Target, an EthD family reductase from Cobetia crustatorum: MIKVNVLYPNGPQATFDFDYYRNTHLPLVAELLGDALQDKHVEMGLDASPGGEKAPYIAIGSLYFATVEAFHASLGPHAEQLMADVINFTNTQPSFQVSELL

Starting design, a 91-residue minibinder: GLLEEVREILRLAREGLGPQFRFLAEFFYQSVLYAERHRREGVDADTYARIFEPYMRAFERLAERRGDEEARRVLRRMRRFVERLLRRLRQ

Co-folded model of the target and the binder:
């Protein structure tokens, strides 16, 4: 199983609409990716680091797939639509990490 | 080699294009890396094309909608790269 983290960087001007992400964006992702998407959730960054620093990410989206091939094959046809939706919930530029669950 | 070419495509997108183009170029690059690493596992060219060609097509549609000449230059490199990659995979 693999996990795709969508990392939305925090900053003084960063905004993130968690209600839209949870109620509109993630359901759109699930609709378009279909059975390839095995699970999904979003995490809100907390300013609870030991040094009192702000969370490095305002939000982290998590998407789960059986394989890297399933991820790319399902995302590819819908990448433009899904990326166009990003402006509707955040002013940040996300980065991505693809990882294997051990 | 081919991996050098796709790295150059990503570099040009990162340096000269807006965020949506950079995003599509990044996924194009990652999908090409994945396809090349797993080439010897018996996955055919049509399967690999389904992985990376949609990102190029999305890039093409965005470039056309915005009339972005720098994006069109990067797209021409992507097209040539894909043609060469598919020829190698079909051999």

The site combines a mostly helical stretch of the target, from V68 to A84, with a strand around F96. It offers hydrophobic side chains (F71, L75, M83, F96), a histidine (H72) and two glutamates (E69, E80). Binder helix 2 covers the hydrophobic patch, while helix 3 runs from target E69 past G76 to E80. Every structure and binding outcome here comes from computation, not experiment.

## Mutant 1: P54->G

P54->G is a large predicted gain for binding. The helix 3 proline rests against target G76, whereas glycine only grazes G76 and P77. Binder T47 and Y48 now reach target E69, Y48 with a hydrogen bond, while binder Y34 lets go of it. Removing the rigid ring may let the helix settle differently. This becomes the best design so far.

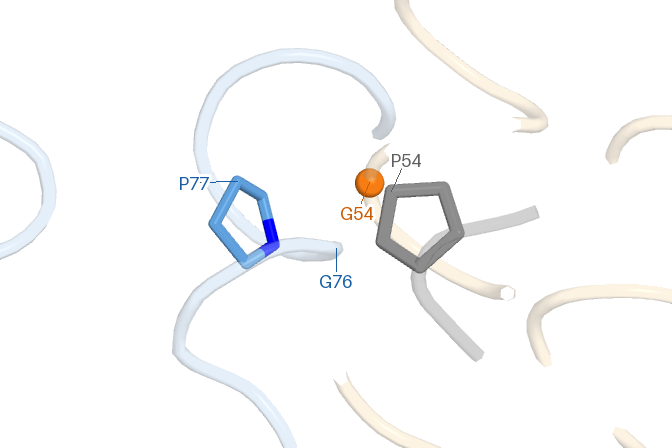
P54->G beside target G76 and P77, with the old side chain gray, the new one orange and target residues blue. Here and below, any dashes link polar atoms that lie close in one sampled model; the text follows the consensus of the predictions, so the two can differ.

## Mutant 2: F23->G

Predicted outcome of F23->G: the complex is about as stable as before. The helix 2 ring lies against target M83, P94 and F96, while glycine hardly reaches M83. Binder F27 picks up M83, which may compensate. F23 stays.

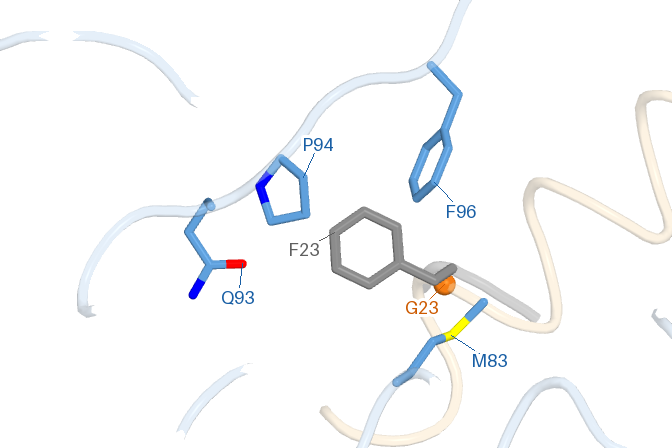
F23->G with target M83, P94 and F96.

## Mutant 3: F23->V

With F23->V, modelled binding would probably be little affected. Valine keeps target M83 and F96 but loses P94, and binder Q20 and L24 close in on M83. A ring seems optional here, though the substitution is not kept.

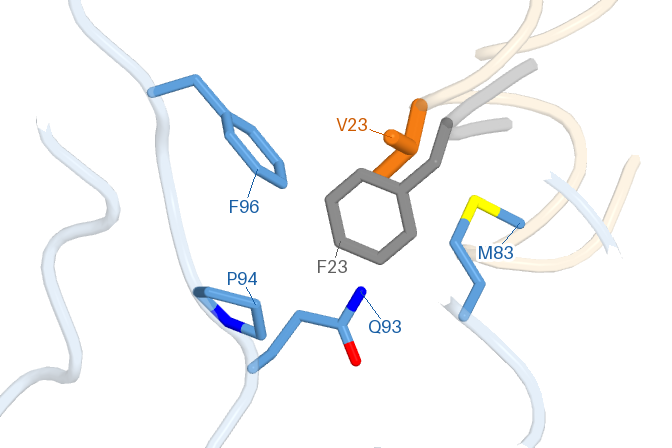
F23->V with target M83, P94 and F96.

## Mutant 4: R22->Y and Y55->T

R22->Y with Y55->T is a large predicted loss for binding. On helix 2, Y22 meets target Q93 more fully than arginine does. On helix 3, threonine gives up the tyrosine's hydrogen bond and packing with target H72 and scarcely reaches G76. Binder contacts with target E69 also thin out. I suspect Y55->T, but the pair doesn't separate the effects. Both are dropped.

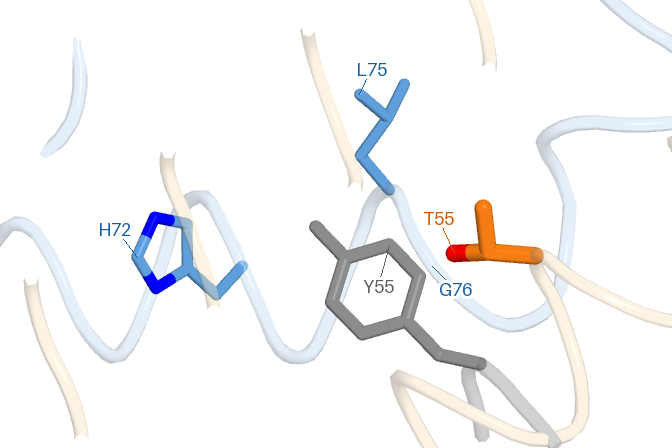
Y55->T with target H72, L75 and G76.

## Mutant 5: I51->N

The computed outcome of I51->N is a less stable complex. This helix 3 isoleucine spans target E69, H72 and A73, and asparagine retains only H72. The binder shifts, losing its hydrogen bonds from Y48 to target E69 and from Y55 to target H72. Hydrophobic bulk here may keep those polar pairs aligned. I51 stays.

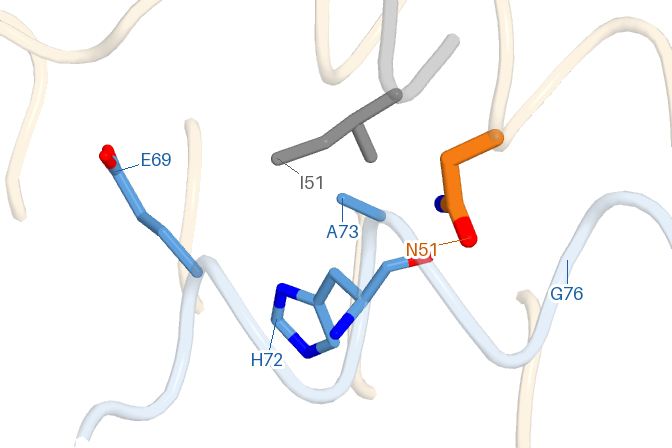
I51->N with target E69, H72 and A73.

## Mutant 6: T47->E

If T47->E were made, predicted binding would be essentially untouched. Either residue leans on target E69 from helix 3. Glutamate brings two negative charges together, and the contacts don't explain why that is tolerated. T47 stays.

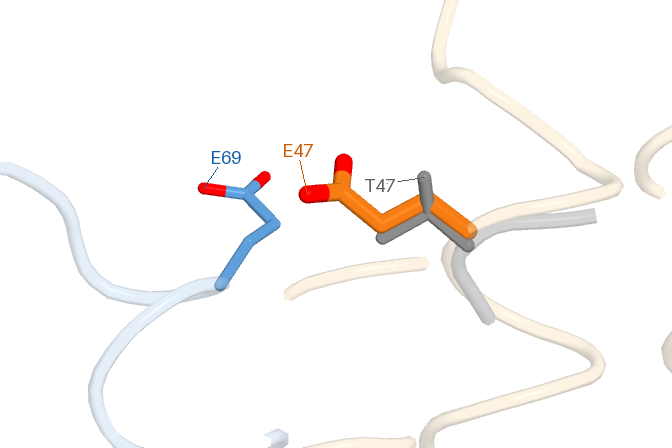
T47->E beside target E69.

## Mutant 7: R22->E

R22->E is predicted to be binding-neutral. Arginine only brushes target Q93 and glutamate finds no lasting partner, so there is probably little to lose. R22 stays.

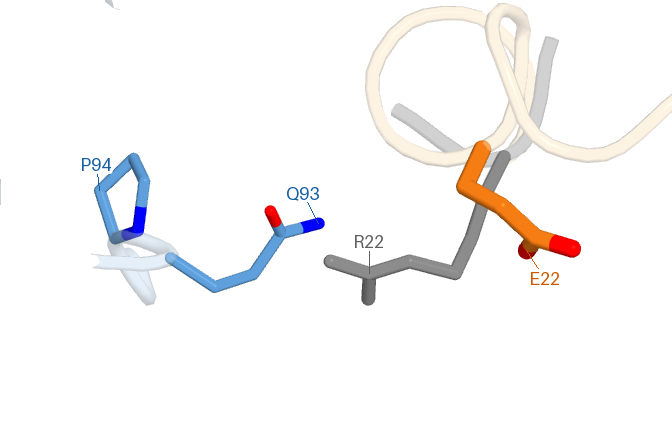
R22->E with target Q93 and P94.

## Mutant 8: Y55->F

Modelled outcome of Y55->F: it strongly destabilizes the complex. Phenylalanine still lies over target G76 but loses both the hydrogen bond and the packing with H72, which binder Y34 now touches. Since threonine also loses H72, the position seems to need a hydroxyl held at the far end of a ring. Y55 stays.

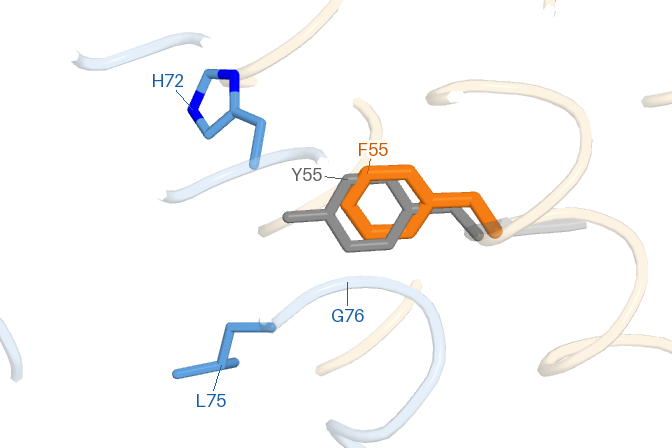
Y55->F with target H72, L75 and G76.

## Mutant 9: Q20->G

With Q20->G, binding would be expected to stay about the same. The helix 2 glutamine only skims target E80 and A84, and glycine makes no consistent contact, which suggests a peripheral position. Q20 stays.

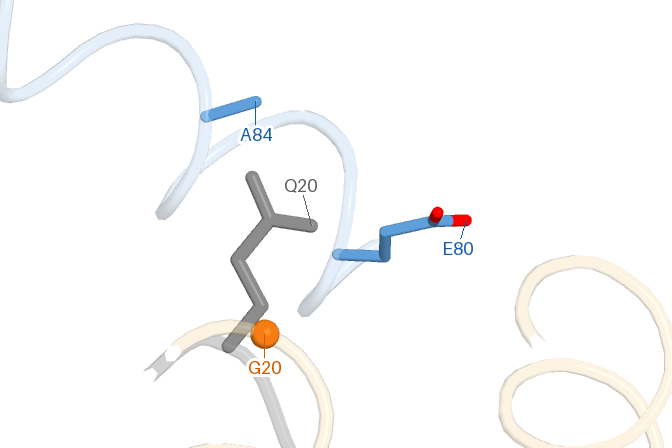
Q20->G with target E80 and A84.

## Mutant 10: R22->P and R65->K

R22->P with R65->K is computed to be binding-neutral. Proline loses a faint contact with target Q93, while lysine on helix 3 keeps the positive charge and the salt bridge to target E80. Neither is carried forward.

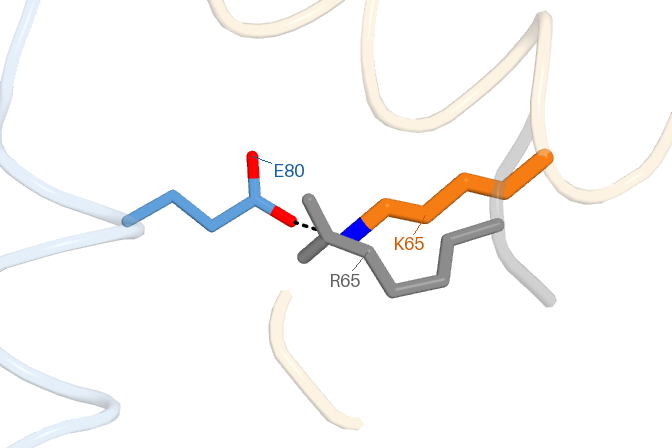
R65->K beside target E80.

## Mutant 11: Q30->H

Predicted outcome of Q30->H: it stabilizes the complex. The helix 2 glutamine hardly engages target H72. Histidine hydrogen-bonds to it and nestles against H72, F96 and V98, and binder E26 also reaches F96. A flat, polar ring plausibly suits this spot because it can bridge the target's helix and strand. This is now the best design so far.

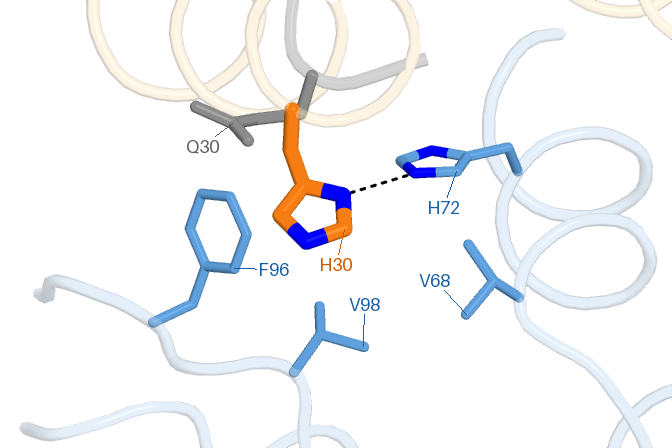
Q30->H with target H72, F96 and V98.

## Mutant 12: I51->T and R65->Y

If I51->T and R65->Y were made together, predicted binding would be compromised. Threonine hydrogen-bonds to the backbone of target H72 but abandons E69 and A73, and tyrosine forfeits the salt bridge to target E80. The hydrogen bonds from binder Y48 and Y55 disappear too. From this mutant alone, either substitution could be responsible, and neither is kept.

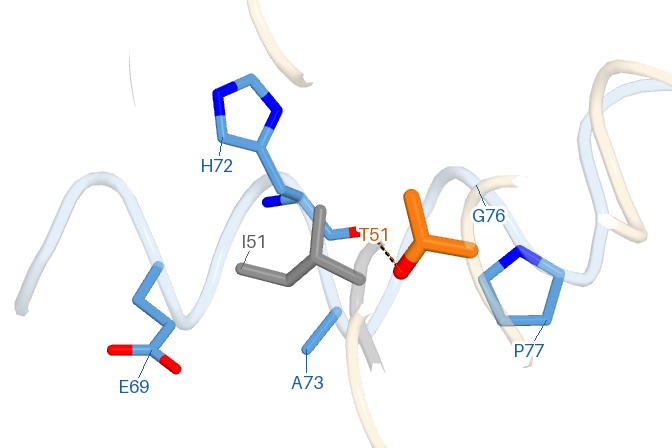
I51->T with target E69, H72 and A73.

## Mutant 13: Y48->R

Y48->R is a predicted loss for binding. The helix 3 tyrosine sits against target E69 and hydrogen-bonds to it. Arginine could pair with a glutamate in principle, yet it forms no stable contact, and binder E26 slips off target F96. Geometry appears to matter more than charge here. Y48 stays.

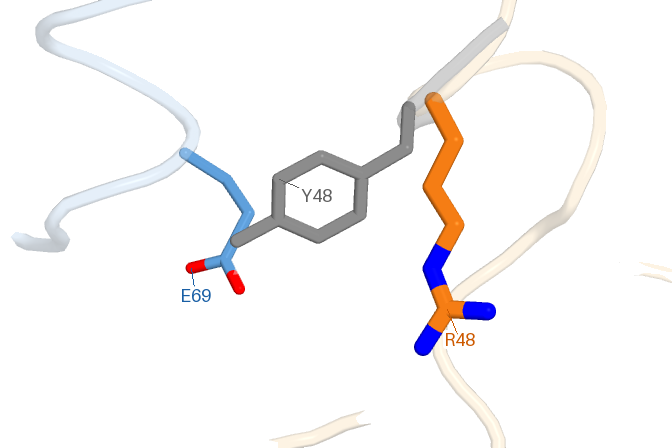
Y48->R with target E69.

## Mutant 14: F27->Y

In the model, F27->Y leaves the complex about as stable. Both rings reach from helix 2 to target F71, L75 and F96. Tyrosine adds target M83 while binder E26 loses F96, perhaps an even trade. It is not adopted.

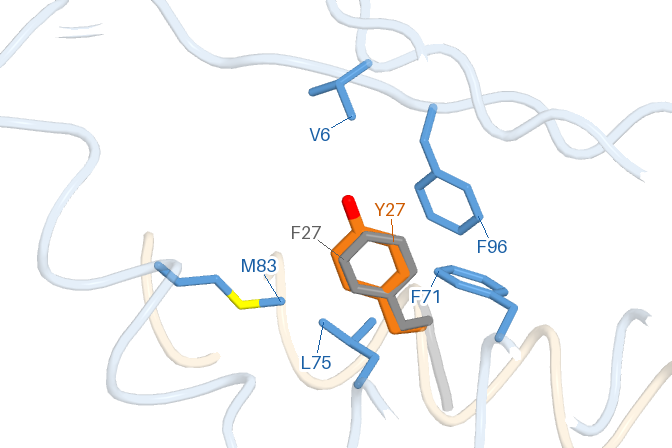
F27->Y with target F71, L75, M83 and F96.

## Mutant 15: I51->T

With I51->T alone, binding would be expected to suffer. Threonine again swaps packing against target E69 and A73 for a bond to the H72 backbone, and binder T47 and Y48 lose, respectively, their packing and hydrogen bond with E69. So the predicted loss does not require R65->Y. As with asparagine, a smaller polar residue seems unable to fill this space. I51 stays.

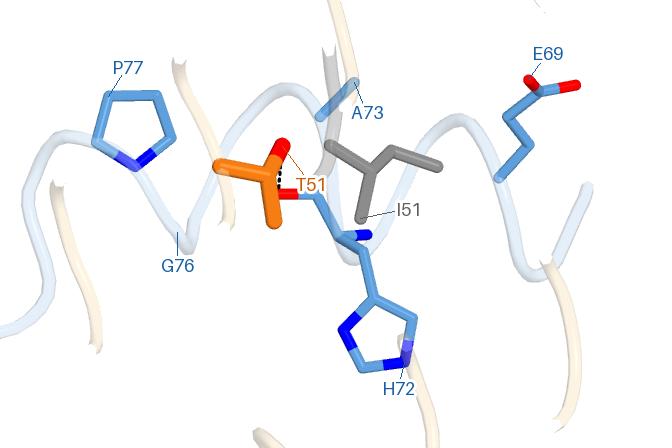
I51->T with target E69, H72, A73 and G76.

## Mutant 16: R65->L

R65->L is binding-neutral by prediction. The salt bridge to target E80 gives way to a glancing contact, so that charge pair probably contributes little. R65 stays.

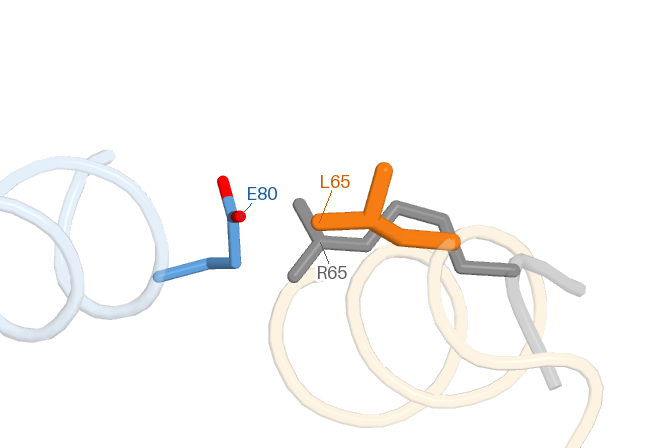
R65->L beside target E80.

## Mutant 17: Y34->K

Computed outcome of Y34->K: it greatly destabilizes the complex. Lysine keeps the tyrosine's contact with target V68 and adds a salt bridge to E69. Further along helix 2, however, E26 loses target F96, and H30 loses F96 and V98. The aromatic ring may help seat this helix against the strand. Y34 stays.

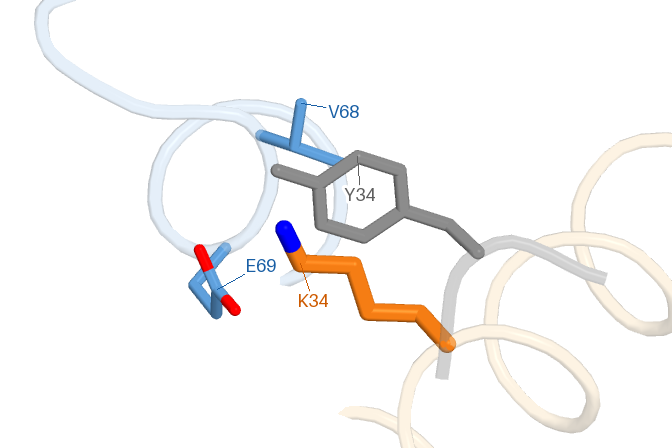
Y34->K with target V68 and E69.

## Mutant 18: R22->L

If R22->L were made, modelled binding would hardly move. In the best design so far, arginine hydrogen-bonds to target Q93, while leucine holds no regular contact. That bond looks dispensable, but R22 stays.

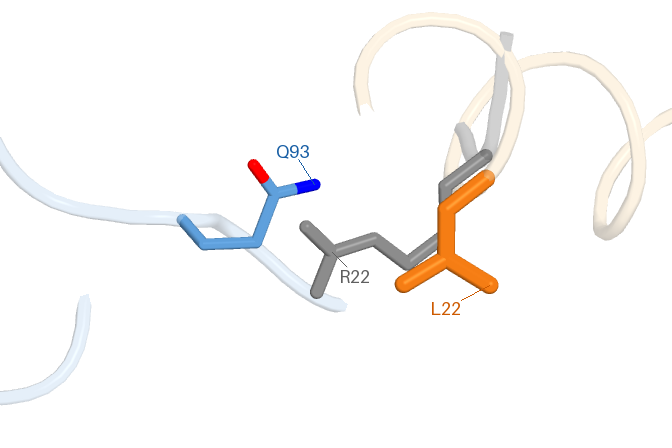
R22->L with target Q93.

## Mutant 19: F27->L and A58->S

F27->L with A58->S is a predicted gain for binding. Leucine covers target F71, L75 and F96, as phenylalanine does. On helix 3, alanine only grazes target G76 and E80, whereas serine rests against E80 and hydrogen-bonds to the backbone of G76, A79 and E80. Those bonds are a tempting explanation, but neither substitution is tested alone. Both are kept.

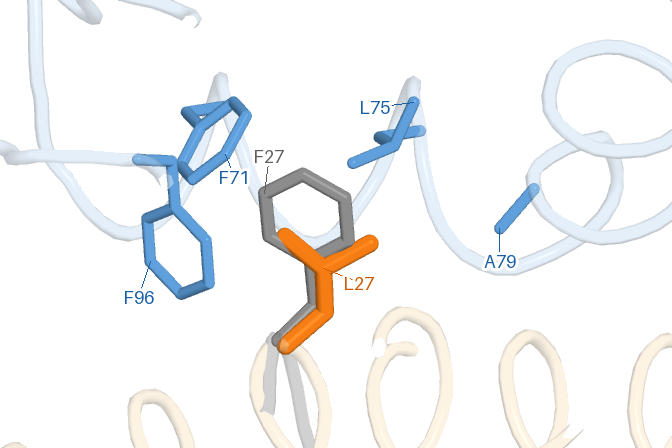
F27->L with target F71, L75 and F96.

## What this target wants

The best design overall carries F27->L, Q30->H, P54->G and A58->S, and is predicted to bind far better than the starting one.

Final sequence: GLLEEVREILRLAREGLGPQFRFLAELFYHSVLYAERHRREGVDADTYARIFEGYMRSFERLAERRGDEEARRVLRRMRRFVERLLRRLRQ

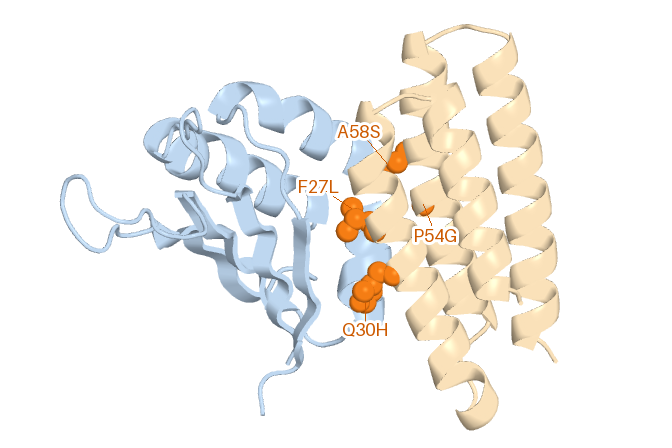
The final complex, with the target pale blue, the binder pale orange and side chains that differ from the start as orange spheres.

On binder helix 3, the predictions favor tyrosines at 48 and 55 to hydrogen-bond with target E69 and H72, with hydrophobic I51 between them. They prefer glycine to proline at 54, opposite target G76. Serine at 58, reaching the target backbone, is favored in combination with L27.

On helix 2, they favor a hydrophobic or aromatic side chain at 27 for target F71, L75 and F96, histidine at 30 to link target H72 with the strand, and tyrosine at 34 over target V68. Binder positions 20, 22, 23, 47 and 65 tolerate each single substitution tried.

The predictions argue against small polar residues at binder position 51, removing the hydroxyl of Y55, and trading Y34 or Y48 for a positive charge, however inviting target E69 looks.